The target was a DUF6883 domain-containing protein from Cyanobacteriota.

Target sequence, possibly a single domain of the protein: MKLLNSDQAIIDDEKLAGYCLNPNHTDGQDKARVFKSALGLTIDDANELKNALLFAVQTYDAIPDKKNAYGQKYVIDFPLTRRNKTATIHSVWIVDNQQQIPRLITCYVL

Starting nanobody, numbered sequentially rather than by an antibody scheme: QVQLQESGGGLVQPGGSLRLSCAASGFTSDDYTQSWVRQAPGEGREWVSDISVRRDRIFYADSVKGRFTIARDNVKNTLYLLMDSLKSDDTAVYYCARLDFQRGPRGSTSRLHWGQGTQVTVSS

The two are predicted to dock like this:
Amino acid sequence: MKLLNSDQAIIDDEKLAGYCLNPNHTDGQDKARVFKSALGLTIDDANELKNALLFAVQTYDAIPDKKNAYGQKYVIDFPLTRRNKTATIHSVWIVDNQQQIPRLITCYVL
Amino acid sequence: QVQLQESGGGLVQPGGSLRLSCAASGFTSDDYTQSWVRQAPGEGREWVSDISVRRDRIFYADSVKGRFTIARDNVKNTLYLLMDSLKSDDTAVYYCARLDFQRGPRGSTSRLHWGQGTQVTVSS
Repeated sequence: MKLLNSDQAIIDDEKLAGYCLNPNHTDGQDKARVFKSALGLTIDDANELKNALLFAVQTYDAIPDKKNAYGQKYVIDFPLTRRNKTATIHSVWIVDNQQQIPRLITCYVL
Repeated sequence: QVQLQESGGGLVQPGGSLRLSCAASGFTSDDYTQSWVRQAPGEGREWVSDISVRRDRIFYADSVKGRFTIARDNVKNTLYLLMDSLKSDDTAVYYCARLDFQRGPRGSTSRLHWGQGTQVTVSS
């Protein structure tokens, strides 16, 4: 099942550079470490990860997760290959109640 | 106006080979991913293979690994799918698709474009 309105999905660029790939972020530093060790992805590679996520949201199946006050969450797991290494990326999206536009919440290497 | 036009489909025997082409025109983005997507009768769409604009990311579905090769000619702005060792369950309409990435004030987004499709039939 593809995510509703996946062609309108939005990624806040700071979600990647400021959090998921930021080794200095209190809550994101473990994610950043695993991105680096598994795929060699660092903060300088944020655009590459962003594009992979925007591709995955339109092309891979989404699994419903919990709702919250802002919308319905979905999980999309997809493979990413870089420098001859492959890892599965776990991405969490929310489709908001009002505009029904998917937005990235977080992502990390499984 | 953007266009994607597939060609090269046809009827082929099992074990045979075929090359699909997808010509692109009118696109202005320099950051994109191109794909081959197939749809068999009565089935959903299956993403078969992807290639990024720099060709540094290539993906194949497990169903076609080792048999299909995606390639791109940047001079002709043409995407190819080289299909070897064809099987009857490769019978489908094959679409090329292109995902353009954009930055905007609310963040980064993308836009997916589709071709019209070309029929591949594998039968003895």

Nothing here was measured in a lab: all structures and binding outcomes are computational predictions.

The first candidate, S108T + S110G, was predicted to bind better than the starting design. In the nanobody's CDR3 loop, Thr108 preserved serine's backbone hydrogen bond to target Ile11, its hydrogen bond to Asp13 and its packing against Lys50, though not its hydrogen bond to that lysine. Gly110 used its backbone to bond to target Gln58, previously the partner of Ser110.

The pose also shifted. Binder Thr33 replaced Asp31 as the partner of target Asn51, binder Arg57 and Phe59 reached target Asp45 and Glu48 respectively, and some packing on target Phe55 and Thr59 was lost. The gain may have come from this overall resettling. With both mutations, the candidate became the reference, the running best on which further changes were made.

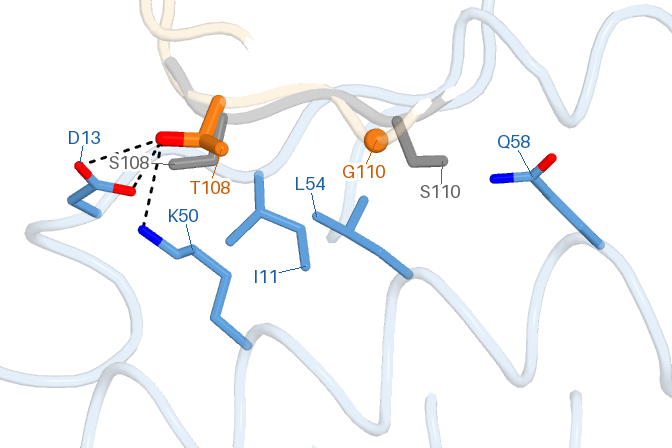
S108T + S110G near target Ile11, Asp13, Lys50 and Gln58, with old side chains in gray, new ones in orange and target residues in blue. These views use one predicted model apiece and draw its polar contacts as dashes; some don't hold up in repeat predictions, and the text doesn't count them.

T33K + A97I + L99E came out far behind in the prediction. Thr33 in CDR1 had hydrogen-bonded to target Asn51, and Leu99 in CDR3 had rested on target Leu54, while Ala97 had no lasting contact. The variant could not be placed reliably. Introducing two charges, one against a hydrophobic side chain, was a plausible cause.

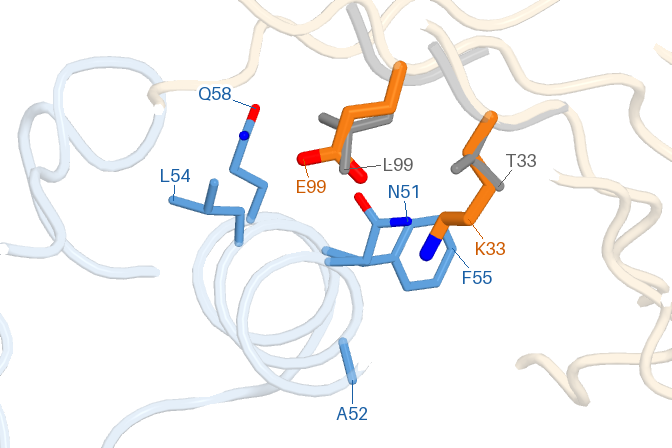
L99E and T33K overlaid on the reference pose, beside target Asn51, Leu54 and Phe55.

With R57L + R103S + G107A, predicted affinity was much lower. Arg57 in CDR2 had formed salt bridges with target Asp45 and Glu48, and Arg103 in CDR3 another with target Asp13. Both charges were removed, and alanine added a methyl group where Gly107 had skimmed target residues 10 to 12. No dependable complex emerged to show which change mattered.

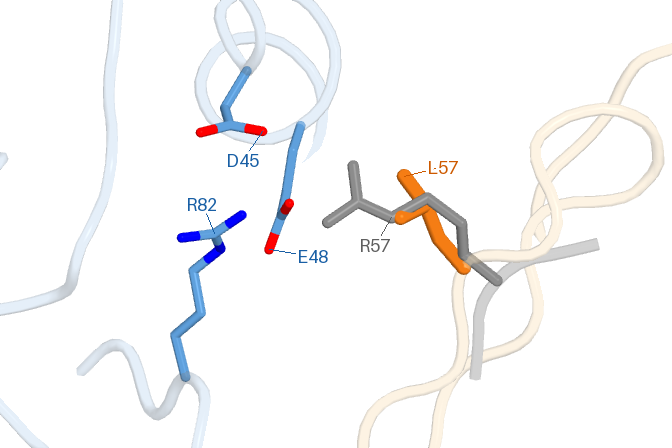
R57L overlaid on the reference pose, with target Asp45, Glu48 and Arg82.

R106K left predicted binding about the same and was not kept. The CDR3 arginine had sat near the target's own Arg103, positive charge beside positive charge, whereas lysine only grazed target Ile10 and Asp12. The swap preserved the charge and added no substantial contact, which may be why it mattered little.

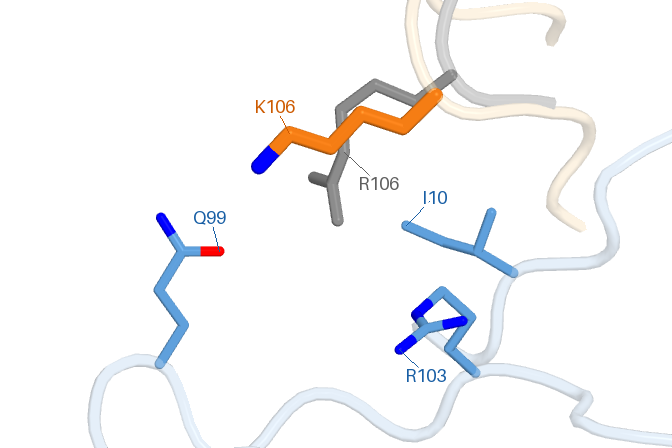
R106K beside target Ile10, Gln99 and Arg103.

The candidate T33N + T109F was predicted to bind far more weakly. Thr109 in CDR3 had packed against target Ile10, where a phenyl ring may have been too large, and asparagine may not have reproduced the bond from Thr33 to target Asn51. Without a trustworthy pose, both explanations remained tentative.

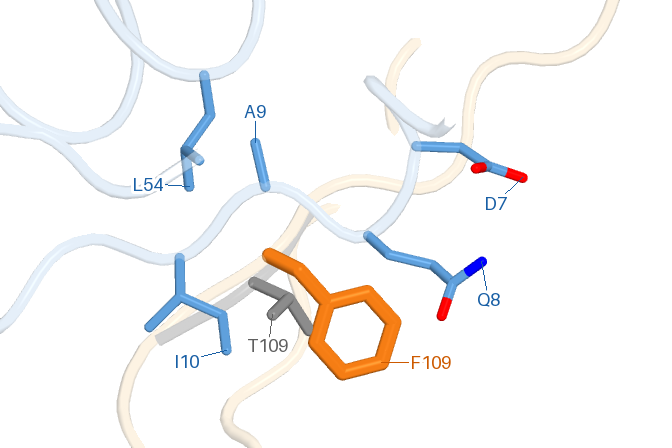
T109F among target Asp7, Gln8, Ala9, Ile10 and Leu54.

R55H + F59L + L112P fell far behind the reference in the prediction, with no clear binding geometry. In CDR2, Arg55 had only brushed target Asn47, while Phe59 had leaned on target Glu48. Leu112 in CDR3 had packed against both Phe55 and Gln58 on a target helix. Proline offers less reach and constrains the backbone, making it a reasonable suspect, although it was not tested alone.

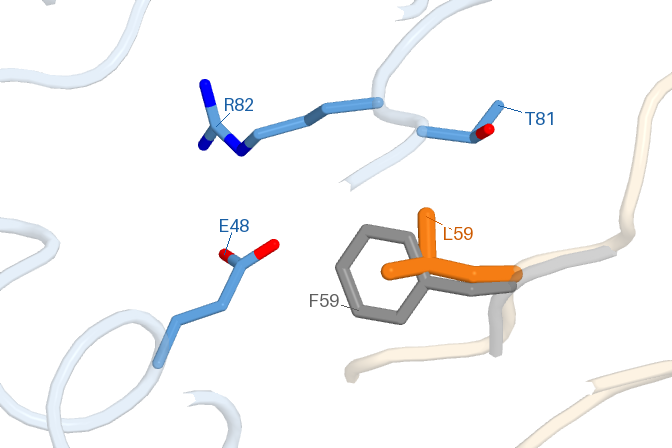
F59L overlaid on the reference pose, near target Glu48, Thr81 and Arg82.

T108S + L112G was predicted to bind worse, and its placement was uncertain. Serine retained the hydroxyl of Thr108, the residue bonded to target Asp13, but gave up a methyl group. Glycine removed the entire side chain that had covered target Phe55 and Gln58. That lost packing probably contributed, but the reversion at 108 may have too.

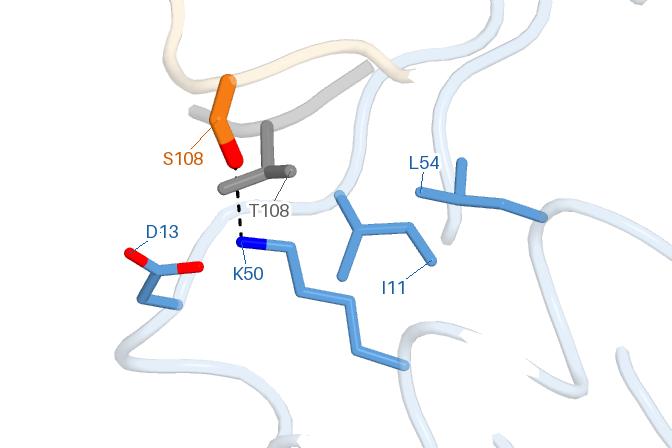
T108S with target Ile11, Asp13, Lys50 and Leu54.

L99S on its own lowered predicted affinity sharply. Leucine had made a hydrophobic contact with target Leu54, and with a small polar serine in its place no convincing complex was found. Because nothing else changed, this result tied the loss to binder position 99 and suggested that this face of the target helix needed a sizeable nonpolar partner.

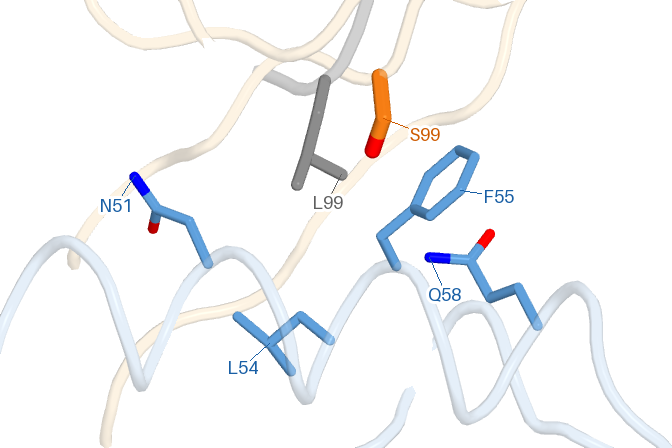
L99S facing target Asn51, Leu54, Phe55 and Gln58.

For T108I + G110L + L112I, the prediction was much weaker binding, with no settled pose. Isoleucine lacked the hydroxyl that Thr108 had offered near target Asp13, and leucine added bulk where the Gly110 backbone had approached target Gln58. Ile112 also changed the shape presented to target Phe55. Making the loop more hydrophobic may have cost both polar bonding and a close fit.

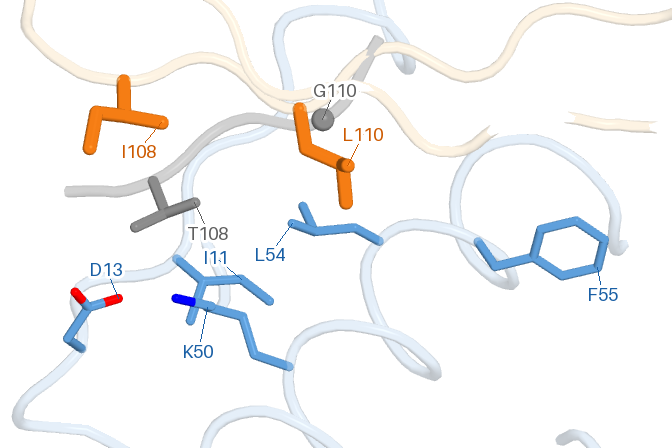
T108I and G110L overlaid on the reference pose, with target Ile11, Asp13, Lys50, Leu54 and Phe55.

R103Y came out ahead in the prediction and became the reference. The binder's Arg103 had made a salt bridge with target Asp13 but had also lain close to the positive target Lys50. Tyrosine gave up the bridge and touched that lysine only lightly. Elsewhere, binder Leu99 gained packing on target Phe55, and binder Arg111 formed a salt bridge with target Asp7. Relief from repulsion, together with these new contacts, apparently outweighed the lost bridge.

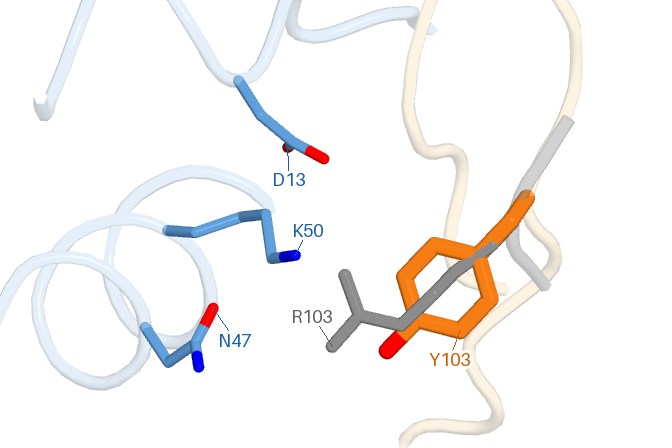
R103Y near target Asp13, Asn47 and Lys50.

L99N + T108W + G110H was predicted to bind far worse than this new reference. Leu99 had been lying across target Asn51, Leu54 and Phe55, and making it polar echoed the earlier serine mutation. The other two changes put rings where small residues had made backbone hydrogen bonds to target Ile11 and Gln58. Crowding was plausible, though there was no reliable structure to confirm it.

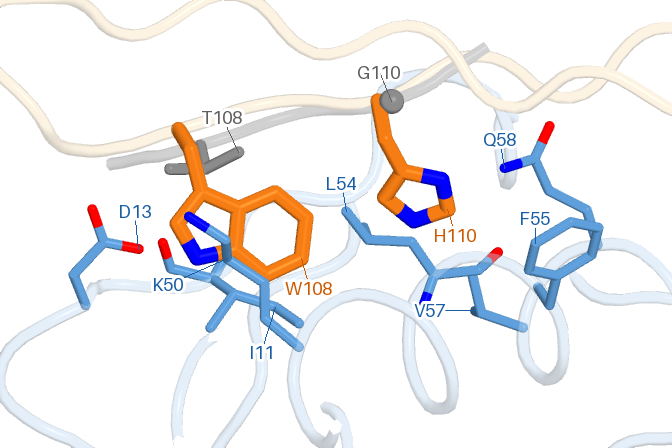
T108W and G110H overlaid on the reference pose, among target Ile11, Asp13, Lys50, Leu54 and Gln58.

Predicted affinity was much lower for Y103F + R106T + L112I, which lacked a well-defined pose. Tyr103 had made only glancing contact with target Lys50, while Arg106 had packed against target Ile10. Leu112 had covered target Phe55 and Gln58 and bonded to the latter through its backbone. Isoleucine branches closer to the backbone and might have disturbed that fit, but its effect could not be separated from the others.

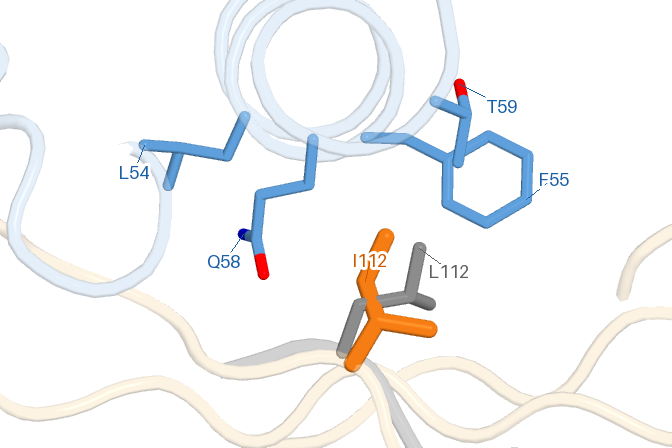
L112I beside target Leu54, Phe55, Gln58 and Thr59.

F59N + L99V + T108L also came out far behind in the prediction. Phe59 had no consistent contact in this reference, so the CDR3 changes offered the readier explanation. Valine shortened the side chain reaching target Leu54 and Phe55, and Leu108 had no hydroxyl for target Asp13. The variant's own contacts could not be established.

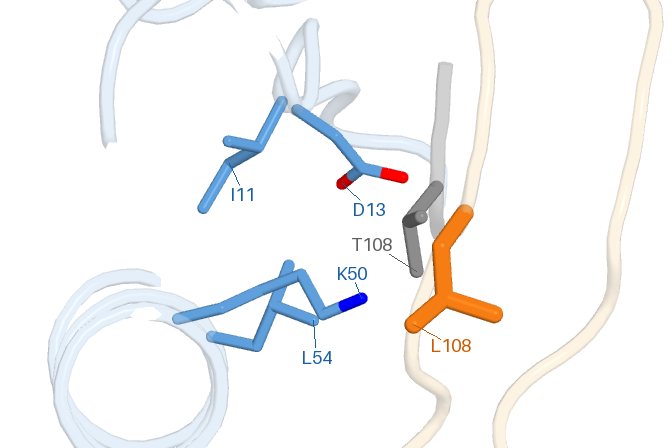
T108L overlaid on the reference pose, near target Ile11, Asp13, Lys50 and Leu54.

R57K + T108S + G110S was predicted to bind much more weakly and gave no credible pose. Lysine kept the charge with which Arg57 had paired with target Glu48, and the other mutations restored the starting serines near target Asp13 and Gln58. Undoing the first candidate's changes may have undone its fit, although the contacts did not explain so large a loss from such mild substitutions.

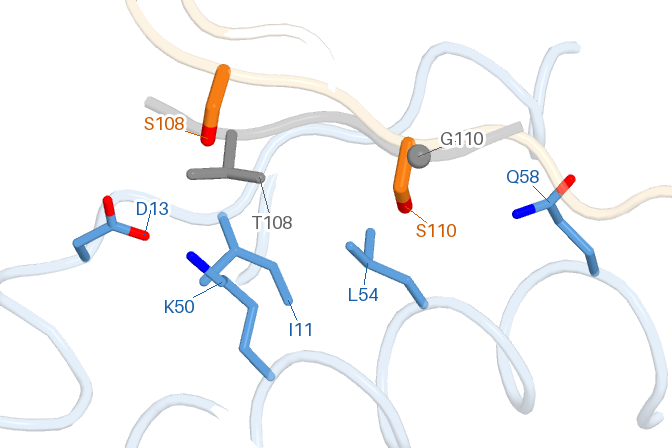
T108S and G110S overlaid on the reference pose, with target Ile11, Asp13, Lys50 and Gln58.

R57K + F101L + T109S was predicted to bind more tightly, and all three mutations were carried forward. Each mutated position actually loosened its contact. Lys57 only skirted target Asp45 and Glu48 in place of a salt bridge, Leu101 grazed target Asn51 and Leu54 where phenylalanine had packed, and Ser109 sat more lightly on target Ile10.

Elsewhere, binder Phe59 gained packing on target Arg82 and framework Lys65 hydrogen-bonded to target Asn84, while binder Trp47 and Leu99 lost their packing on target Phe55. Smaller side chains may have let the nanobody settle toward these new partners. Since R57K was tolerated here, the two serines looked more likely to have hurt the previous candidate.

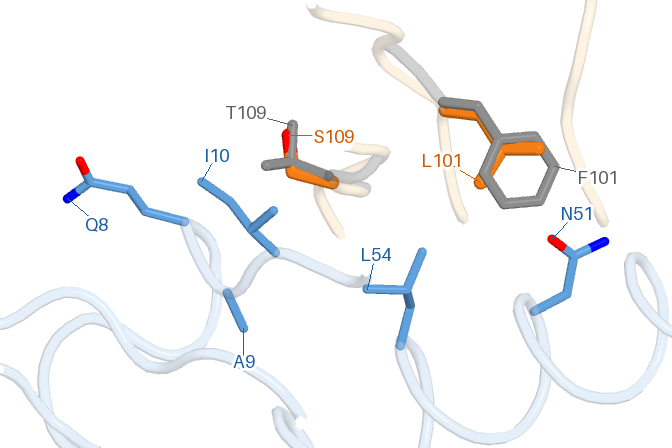
T109S and F101L near target Gln8, Ala9, Ile10, Asn51 and Leu54.

With D30S + T33V + I58T, predicted affinity was higher, and this candidate became the reference. Valine, similar in shape to threonine but nonpolar, replaced the hydrogen bond to target Asn51 with packing on the same residue. Position 30 in CDR1 and position 58 in CDR2 had no persistent target contact before or after. The hydrogen bond thus appeared dispensable, though the gain could not be assigned to valine alone.

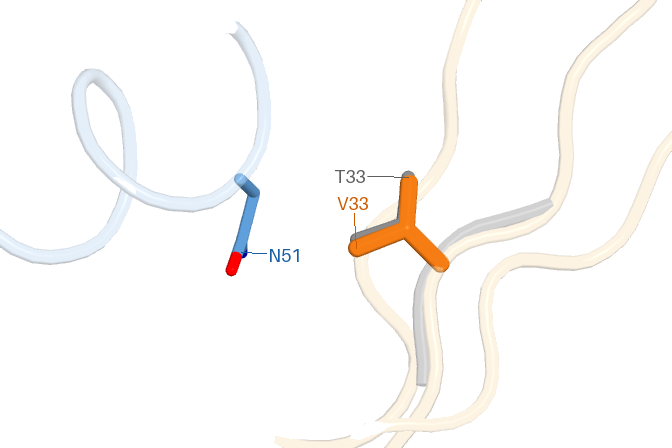
T33V next to target Asn51.

V53S came out about level in the prediction and was not retained. Neither valine nor serine at this CDR2 position engaged the target steadily. Nearby, binder Arg55 lost its packing against target Asn47 at no evident cost, suggesting that this contact contributed little.

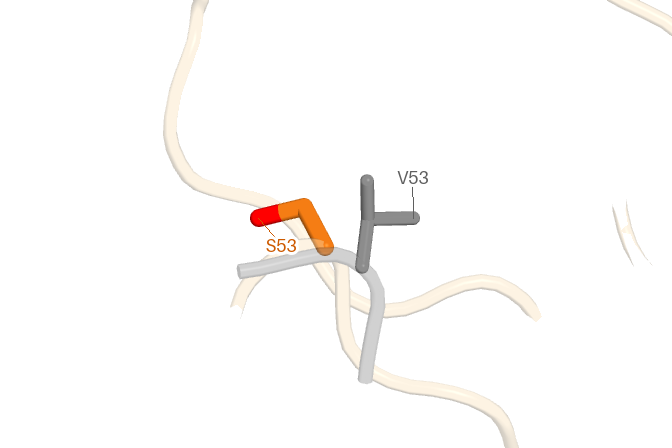
V53S, with no target residue close enough to be drawn.

R55G + D100V + Q102R was predicted to bind better and became the reference. Glycine gave up the contact of Arg55 with target Asn47, and CDR3 positions 100 and 102 had no stable target partner in either form. Framework Asp62 and Trp114 also lost packing on target Asn84 and Phe55, respectively. The contacts did not explain the gain, although a change in the loops' preferred shapes was one possibility.

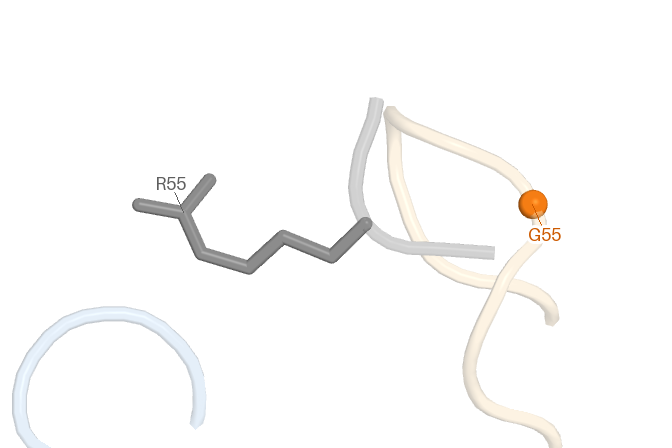
R55G, with the previous binder overlaid on the new pose and no target residue close enough to be drawn.

R106S + T108D + L112F was predicted to bind far worse, and no reliable complex was obtained. Serine removed a positive charge near target Arg103, which might have been helpful alone. However, Asp108 put a negative charge where threonine had hydrogen-bonded to target Lys50 and the acidic Asp13, and Phe112 enlarged a side chain already fitted against target Phe55 and Gln58. Repulsion, crowding or both could have been responsible.

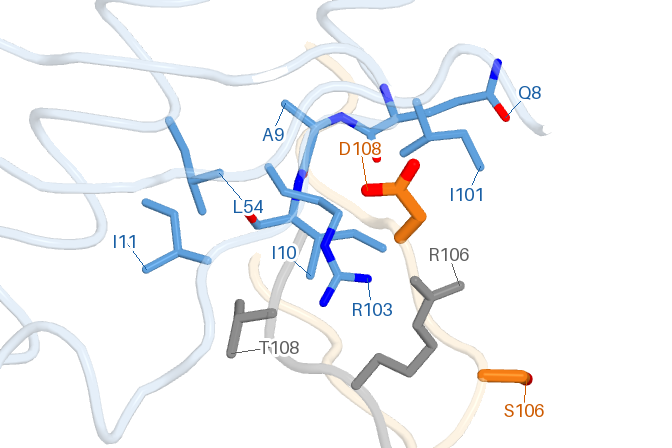
T108D and R106S overlaid on the reference pose, near target Ile10, Ile11, Leu54 and Arg103.

The best design overall was the reference produced by R55G + D100V + Q102R, and it was predicted to bind far better than the starting nanobody. In full, it carried D30S + T33V + R55G + R57K + I58T + D100V + F101L + Q102R + R103Y + S108T + T109S + S110G, and its interface was modelled with confidence.

Final sequence: QVQLQESGGGLVQPGGSLRLSCAASGFTSSDYVQSWVRQAPGEGREWVSDISVRGDKTFYADSVKGRFTIARDNVKNTLYLLMDSLKSDDTAVYYCARLVLRYGPRGTSGRLHWGQGTQVTVSS

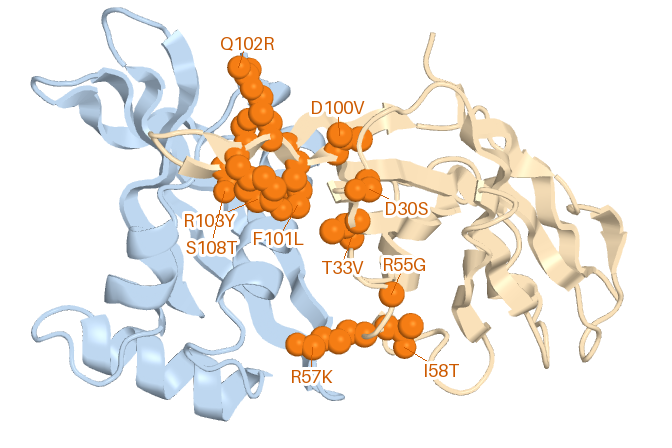
The whole final complex, with the target in pale blue, the binder in pale orange and side chains that differ from the start as orange spheres.

Against this target, the predictions favored a CDR3 that combined close backbone contact with moderate hydrophobic packing. Binder Thr108 paired its backbone with target Ile11 and hydrogen-bonded to Asp13 and Lys50, while the backbone of Gly110 bonded to target Gln58. Along the target helix, binder Leu99 covered Asn51 and Leu54, binder Leu112 covered Phe55 and Gln58, and the nonpolar Val33 and Leu101 of the binder also met Asn51. The case for leucine was clearest at 99, where a single mutation tested it.

Around that center, the favored design offered complementary charges: Lys57 formed a salt bridge with target Glu48 in the final model, as did Arg111 with target Asp7. Binder Phe59 packed against target Glu48 and Arg82. The framework contributed too, with Asp62 and Lys65 hydrogen-bonding to target Thr86 and Asn84, and Trp114 resting on target Thr59. Near target Lys50, neutral tyrosine at binder position 103 was preferred to arginine, even at the price of a salt bridge.

The predictions disfavored candidates with a smaller or polar residue at binder position 99, a bulky or acidic one at 108, added bulk at 109 or 110, or any of the tested replacements for Leu112. Most of those changes came in combinations, so they are cautions more than individual rules. The best predicted binding came from keeping positions 108 to 110 small, with threonine at 108 and glycine at 110, and holding leucines at 99 and 112 against the target helix.